Tuning a nanobody against YabP

The target is the sporulation protein YabP, from Bacillota.

Target sequence: MYDEKREEKSPSSAKSPHILTLENRHQLRATGVSNVDSFDEQTVVVYTSLGQLVVRGEELQIEKLNVETGELTLTGTVASMTYVGDEKRGRPLSRLFR

Starting nanobody, numbered sequentially along the chain: QVQLVESGGGLVQPGGSLRLSCAASGFTFSSYSMNWYRQVPGQGLEWVTSIRDDGRLKYADSVKGRFTVSRDNPKSTVSLQMNSLKPEDTGVYYCMARRRGHLGGNHWGQGTQVTVSS

Folding the sequences together gives this model.
């Protein structure tokens, strides 16, 4: 009696609302994050359920990233946050990490 | 080719100590900030500590006072001394190299398991 499974690797982050909370321009919490494209201390590029988000600033650091829940915590001095067009979403991050 | 190889993980009792090491090759080590992250089952990656290329240190609040990060640029290694270990410190510890001002220059190691358990 086999069957498979219902271990569906659905992108759970794609079903979550996208919310940004920025505290004192120093801590950014985000939900609805499906992928992190790249980051350094001045730029963090994130795919969200609503498009690609580019965060610019100084001393940016990703403190927590949970791709199964779509949650990201970022610290540093945030100068700007910009959504870029209607670009395609990247590949699900949970698959890239495995 | 870039490589980061962590070592020093293992099983330890609560209150014990471990020293992790990360050996780097394939890039100019002294130009990179070195970071430790950990993956806890059922949770995401958590930042643990950083040591910048200019020597500045930062620690997550949960490890401050118990963990000490250091680097040896001539040997291209970064180390993490972990004291007073707790079960909550259990996870896979990753070394990560990041170059300031270079988007896409993040390099990750394969991880080393740390288990804190009676």
């Amino acid at each position: 009696m086999y069957d498979e499974k219902r271990e569906e690797k659905s992108p759970s982050s794609a079903k979550s609302p996208h919310i940004l909370t920025l505290e004192n321009r120093h801590q950014l919490r985000a939900t609805g994050v499906s992928n992190v494209d790249s980051f350094d201390e001045q730029t963090v590029v994130v795919y969200t359920s609503l498009g690609q988000l580019v965060v610019r600033g100084e001393e940016l650091q990703i403190e927590k990233l949970n791709v199964e829940t779509g949650e990201l915590t970022l610290t540093g001095t945030v100068a700007s946050m910009t959504y870029v067009g209607d670009e395609k979403r990247g590949r699900p991050l949970s698959r890239l990490f495995r | 080719q870039v490589q980061l190889v962590e070592s020093g993980g293992g099983l330890v009792q609560p209150g014990g100590s471990l020293r992790l090491s990360c050996a780097a090759s394939g890039f100019t080590f002294s130009s990179y900030s070195m970071n430790w992250y950990r993956q806890v089952p059922g949770q995401g990656l958590e930042w643990v500590t950083s040591i910048r290329d200019d020597g500045r240190l930062k620690y997550a609040d949960s490890v401050k006072g118990r963990f000490t990060v250091s680097r040896d640029n001539p040997k291209s290694t970064v180390s993490l001394q972990m004291n007073s270990l707790k079960p909550e410190d259990t996870g896979v510890y990753y070394c990560m190299a990041r170059r300031r001002g270079h988007l896409g220059g993040n390099h990750w190691g394969q991880g080393t398991q740390v288990t804190v358990s009676s």

Every structure here is a computed model of the binder with its target, and every outcome is a prediction rather than a measurement.

Q: What happens when the binder takes S to T at position 33 (CDR1), R to L at position 52 (CDR2) and L to I at position 103 (CDR3)?

A: Predicted affinity is about the same, so the starting design remains the baseline. T33 gains a hydrogen bond to target E41, while L52 gives up a salt bridge to it. I103 still rests against target S38, F39 and T43 but loses a backbone hydrogen bond to D40. Gains and losses may cancel.

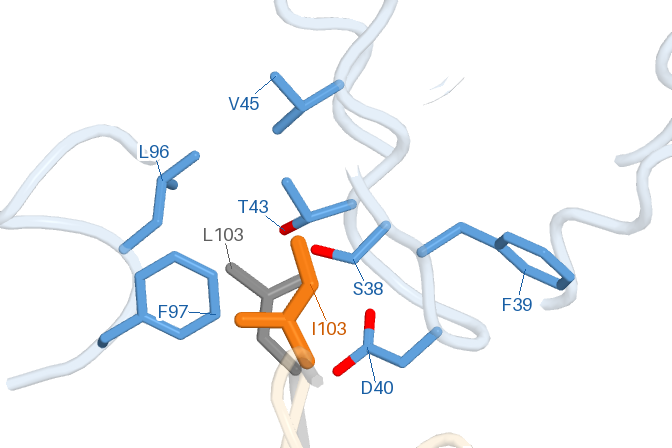
L to I at position 103, with the old side chain gray, the new one orange, and target residues including S38, F39 and T43 blue. Throughout, dashed lines are the polar contacts of just the one model drawn; the discussion ignores those that don't recur across predictions.

Q: What about N to D at position 35 in CDR1, with R to K at position 99 and L to P at position 103 in CDR3?

A: The modelled interaction gets much stronger, and this becomes the baseline. P103 nestles against target S38, F39, D40 and T43 and forms a backbone-to-backbone hydrogen bond with F39, while the backbone of binder G101 now bonds to D40. D35 and K99 only graze the target. Proline may hold the loop in a suitable shape, though this step does not isolate it.

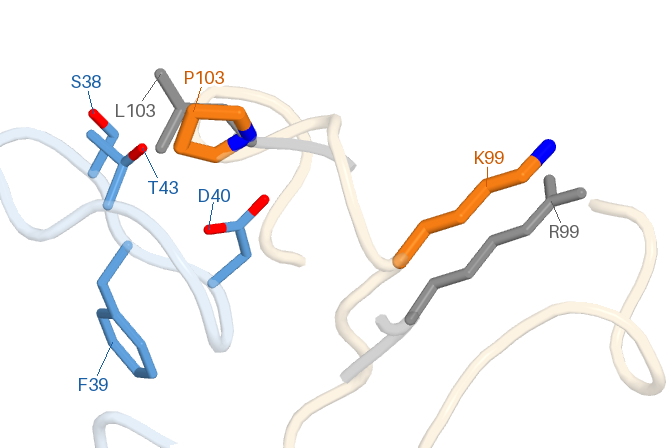
L to P at position 103 and R to K at position 99, beside target S38, F39, D40 and T43.

Q: How does R to N at position 98 in CDR3 fare?

A: Predicted binding is weaker, and the baseline stays. R98 forms a salt bridge with target E41, whereas the short, neutral asparagine merely brushes F39, apparently offering little in exchange.

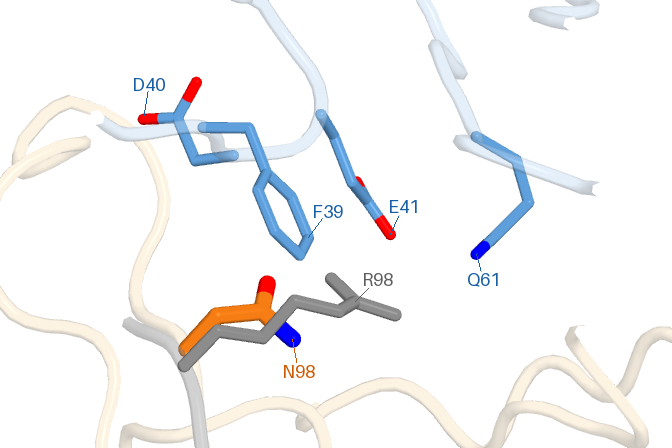
R to N at position 98, near target F39 and E41.

Q: What if CDR3 takes R to D at position 98, H to S at position 102 and G to R at position 104?

A: Predicted affinity decreases sharply, so none is kept. In the baseline, R98 pairs with target E41, the H102 backbone bonds to target D40, and G104 lies near target S38. The variant cannot be placed reliably, so repulsion between D98 and the target's acids is only a possibility.

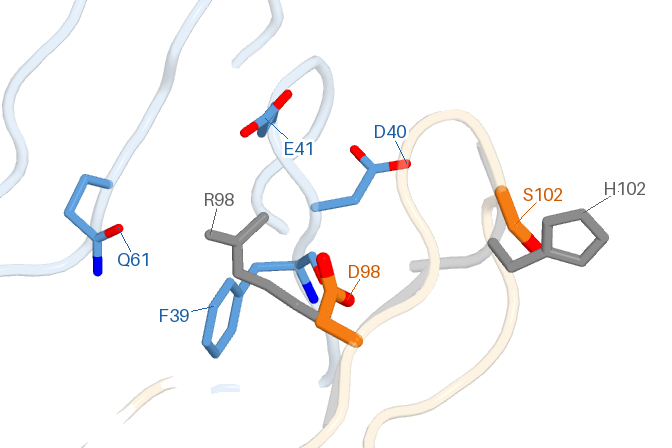
R to D at position 98 and H to S at position 102, laid onto the earlier pose beside target D40 and E41.

Q: What does L to T at position 57 in CDR2 do?

A: The modelled interaction is essentially unchanged, and the baseline keeps leucine. Neither residue makes lasting contact with YabP. Elsewhere, binder R52 loses its salt bridge to target E41, perhaps offset as binder S33 bonds to E41 and R98 meets target F39.

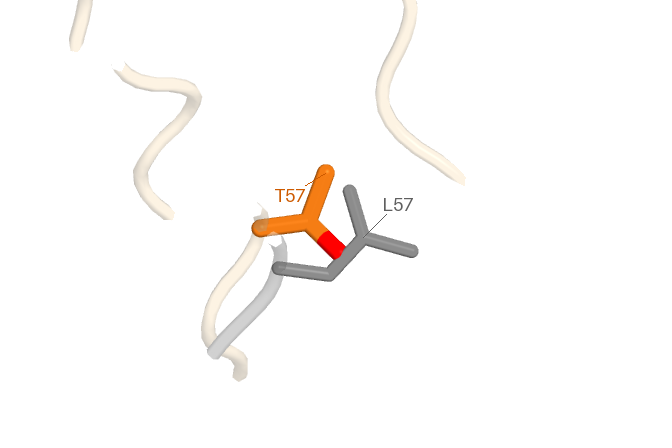
L to T at position 57, with no target residue close enough to draw.

Q: And K to N at position 58, also in CDR2?

A: This variant is inferior by the score and is dropped. K58 lightly contacts target E59 and Q61, while asparagine engages neither. A positive charge near E59 may help even without a close pairing.

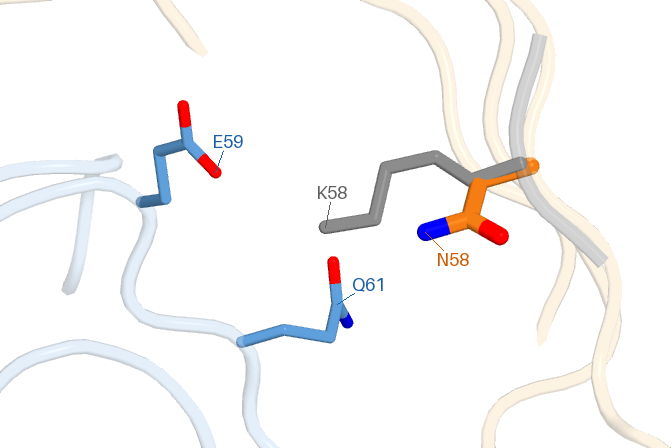
K to N at position 58, near target E59 and Q61.

Q: What follows from a substitution in each CDR: D to Y at position 35, R to H at position 56 and P to E at position 103?

A: Predicted binding is much weaker, and the baseline holds. H56 loses the salt bridge to target E59, E103 makes none of proline's contacts, and Y35 only skims target E41 and Q61. The binder shifts, also losing links from its Y37, R52 and M96. Removing a positive charge and adding a negative one at 103 plausibly suits this acidic surface poorly.

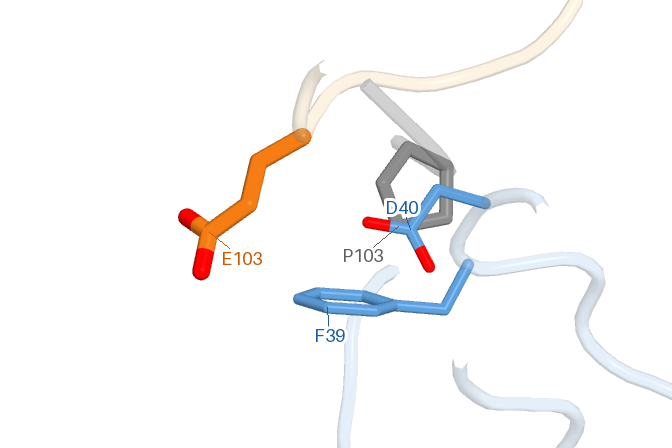
P to E at position 103 near target F39 and D40, with the old binder laid onto the new pose.

Q: How does R to Q at position 98 in CDR3 fare?

A: Predicted affinity increases, and Q98 joins the baseline. The salt bridge to target E41 gives way to light contacts with F39, D40 and E41, which do not by themselves explain the gain. Glutamine is one carbon longer than the asparagine tried earlier and less bulky than arginine, so it may fit better than either.

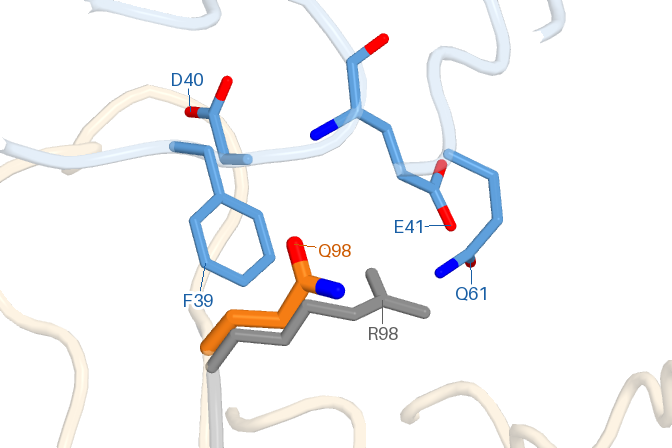
R to Q at position 98, near target F39, D40 and E41.

Q: What about S to R at position 50 in CDR2, with K to N at position 99 and G to R at position 101 in CDR3?

A: The modelled interaction gets far weaker, and all three are discarded. Where serine hardly reaches target Q61, R50 hydrogen-bonds to it and forms a salt bridge with E41. But binder positions 101 and 102 lose their backbone bonds to target D40, N99 falls out of contact, and Y37 loses its bond to target Q61. The new pairing apparently cannot repay those losses.

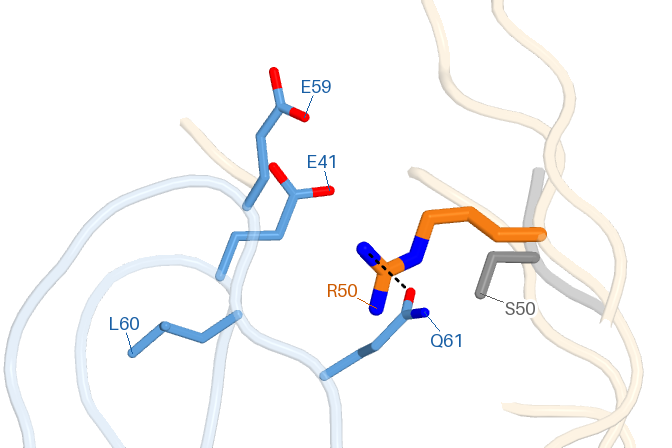
S to R at position 50, near target E41 and Q61.

Q: What if CDR3 takes M to F at position 96 and N to T at position 106?

A: The result is far inferior by the score, leaving the baseline in place. F96 lies against target F39 as methionine does, but T106 loses asparagine's hydrogen bond to the F39 backbone. That loss, or crowding by the rigid ring, may outweigh a new salt bridge from binder R100 to target E58.

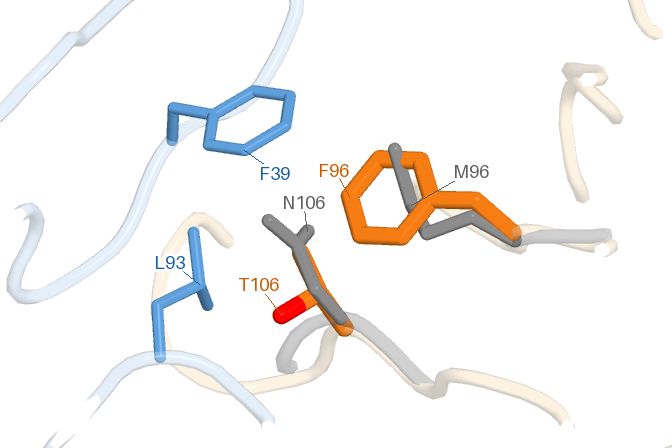
M to F at position 96 and N to T at position 106 near target F39, with the old binder laid onto the new pose.

Q: What does G to D at position 101 in CDR3 do alone?

A: Predicted affinity decreases greatly, so glycine stays. Its backbone bonds to target D40, and the variant has no dependable pose. Aspartate would put one acid beside another, and any side chain might hinder a backbone shape that glycine adopts easily.

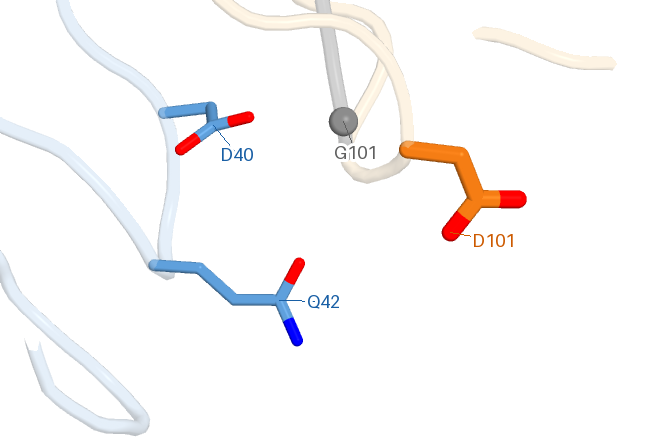
G to D at position 101, laid onto the earlier pose beside target D40 and Q42.

Q: How about S to Y at position 50 in CDR2, plus R to H at position 100 and G to M at position 101 in CDR3?

A: Predicted binding is far weaker, and nothing carries forward. In the baseline, S50 grazes target Q61, R100 leans on target E41 and G101 bonds to target D40. The variant's placement is too uncertain to compare, but the result fits a need for glycine at 101 without proving it.

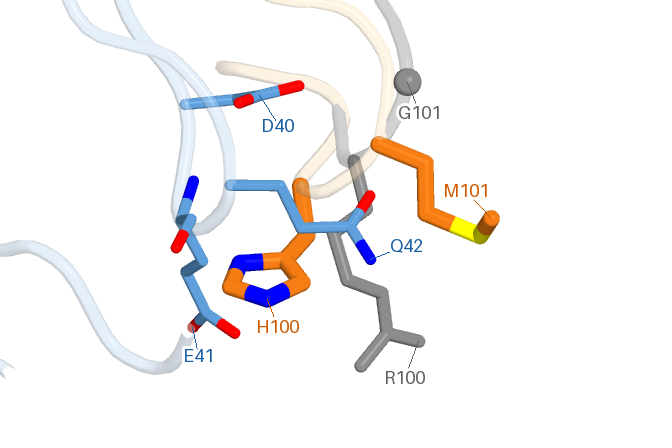
R to H at position 100 and G to M at position 101, laid onto the earlier pose beside target D40, E41 and Q42.

Q: What comes of Q to N at position 98, K to E at position 99 and H to N at position 102, all in CDR3?

A: The modelled interaction gets much weaker, and the baseline stands. N102 preserves the backbone bond to target D40, but N98 loses glutamine's light contacts. E99 sits close to target D40, as lysine does, so the reversed charge may add repulsion.

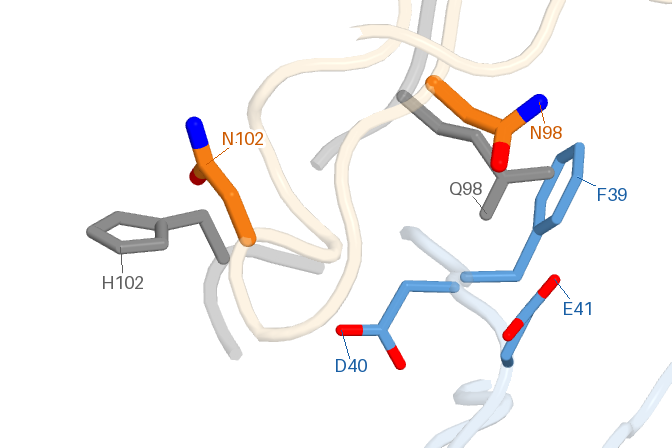
H to N at position 102 and Q to N at position 98, near target F39, D40 and E41.

Q: And R to Q at position 100, P to T at position 103 and N to S at position 106, in the same loop?

A: By the score this is far inferior, and it is set aside. The step replaces the residue lying against target E41 and two that bond to the backbone of target F39. With no trustworthy pose for the variant, contacts cannot show which matters most.

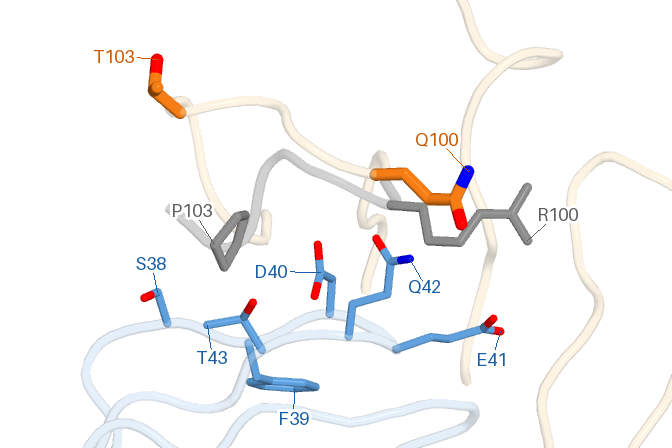
P to T at position 103 and R to Q at position 100, laid onto the earlier pose along target S38 through T43.

Q: What happens with S to R at position 33 in CDR1 and K to R at position 58 in CDR2?

A: Predicted binding is stronger, and both enter the baseline. Serine scarcely reaches target E41, but the long, positive R33 lies against it, forms a salt bridge and also hydrogen-bonds to target Q61. R58, like lysine, only brushes target E59. Binder R100 trades packing against target E41 for a salt bridge to E58. The contacts suggest R33 contributes more, though it is not tested alone.

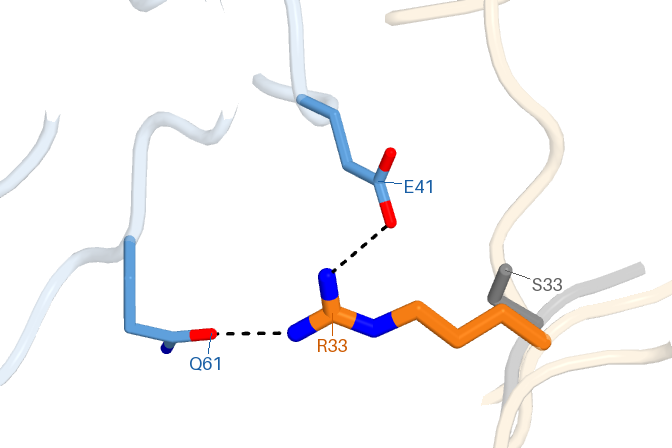
S to R at position 33, near target E41 and Q61.

Q: What if CDR3 takes R to G at position 100 and H to F at position 102?

A: Predicted affinity decreases steeply, so neither is retained. Glycine gives up arginine's salt bridges to target E41 and E58 and its packing against Q42. F102 keeps the backbone bond to target D40, but binder P103 loses packing and R56 its salt bridge. Lost charge and a floppier loop could both contribute.

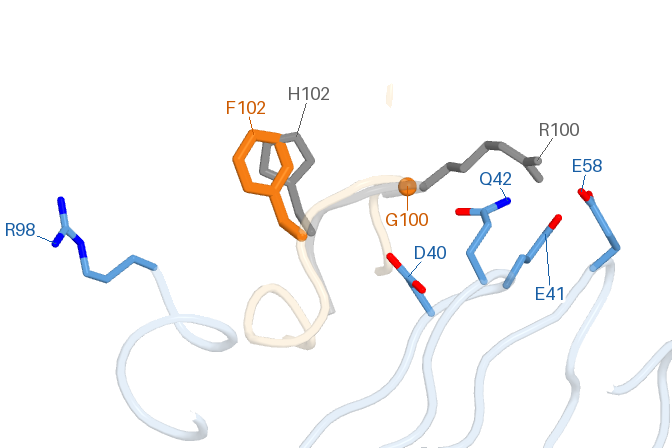
R to G at position 100 and H to F at position 102, near target D40, E41, Q42 and E58.

Q: How do R to H at position 33 in CDR1 and Q to K at position 98 in CDR3 fare?

A: The modelled interaction gets far weaker, and the baseline is unchanged. H33 still touches target E41 but lacks the salt bridge and the bond to Q61, as suits a shorter, mostly neutral residue. K98 meets target F39 and bonds to Q61, yet either fails to compensate or carries its own cost.

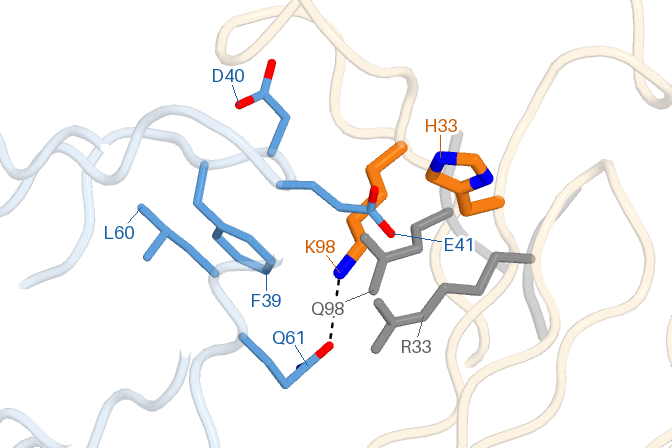
Q to K at position 98 and R to H at position 33, near target F39, E41 and Q61.

Q: What about R to Y at position 52 in CDR2 and R to L at position 100 in CDR3?

A: Predicted binding is weaker, so both arginines stay. Y52 replaces a salt bridge to target E41 with a hydrogen bond and packing, which may soften the loss. The nonpolar L100 only grazes target D40 and E41, without arginine's salt bridges.

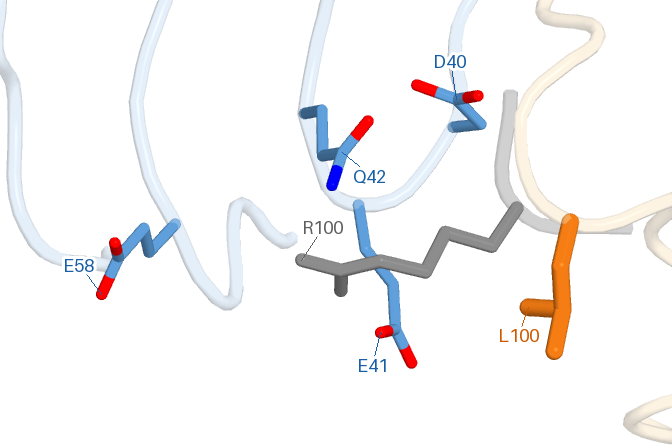
R to L at position 100, near target D40, E41 and E58.

Q: What follows from R to S at position 33 in CDR1 and L to I at position 57 in CDR2?

A: Predicted affinity decreases, and the baseline holds. Serine loses arginine's links to target E41 and Q61, and binder R100 lets go of target Q42 and E58, although binder Y37 and S50 gain hydrogen bonds. Position 57 stays off the interface, so losing R33 is the likelier cause.

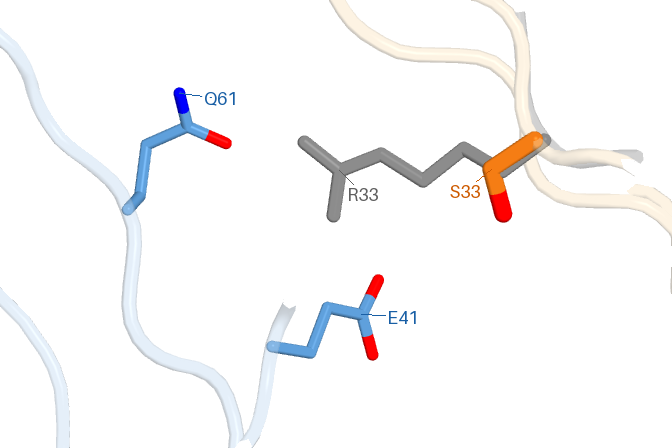
R to S at position 33, near target E41 and Q61.

The best design overall carries R33, D35, R58, Q98, K99 and P103. Its predicted binding is far stronger than the starting nanobody's, and its interface is modelled with confidence.

Final sequence: QVQLVESGGGLVQPGGSLRLSCAASGFTFSSYRMDWYRQVPGQGLEWVTSIRDDGRLRYADSVKGRFTVSRDNPKSTVSLQMNSLKPEDTGVYYCMAQKRGHPGGNHWGQGTQVTVSS

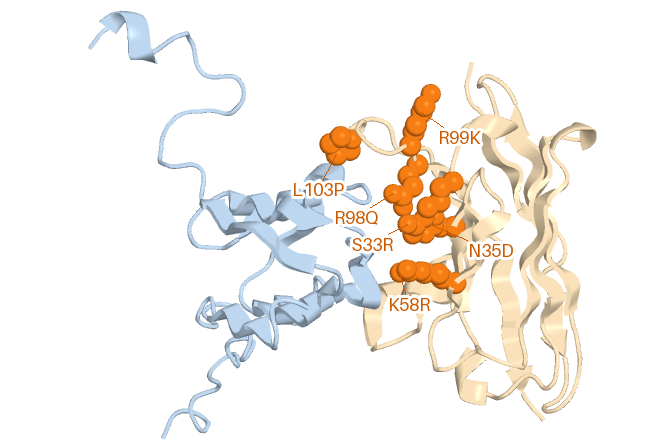
The final complex, with the target pale blue, the binder pale orange and the side chains that differ from the start as orange spheres.

Against YabP, the predictions favor long, positive side chains facing the target's acids: binder R33, R52 and R100 around target E41, R100 also reaching target E58, and R56 paired with target E59. Binder position 58 seems to prefer a positive residue too. Charge is not favored everywhere, since at binder position 98 glutamine beats both arginine and asparagine.

They also favor a CDR3 that follows the target from S38 to T43. The backbones of binder G101 and H102 bond to target D40, while binder P103 and N106 bond to the backbone of target F39. The binder's hydrophobic M96 and aromatic Y37 and W108 gather around that phenylalanine. Framework L45 and W47, never varied, pair backbone to backbone with target L65 and E63.

The predictions disfavor replacing G101, adding acids to CDR3, removing the interface arginines and disturbing M96, P103 or N106, though much of that evidence comes from combined substitutions.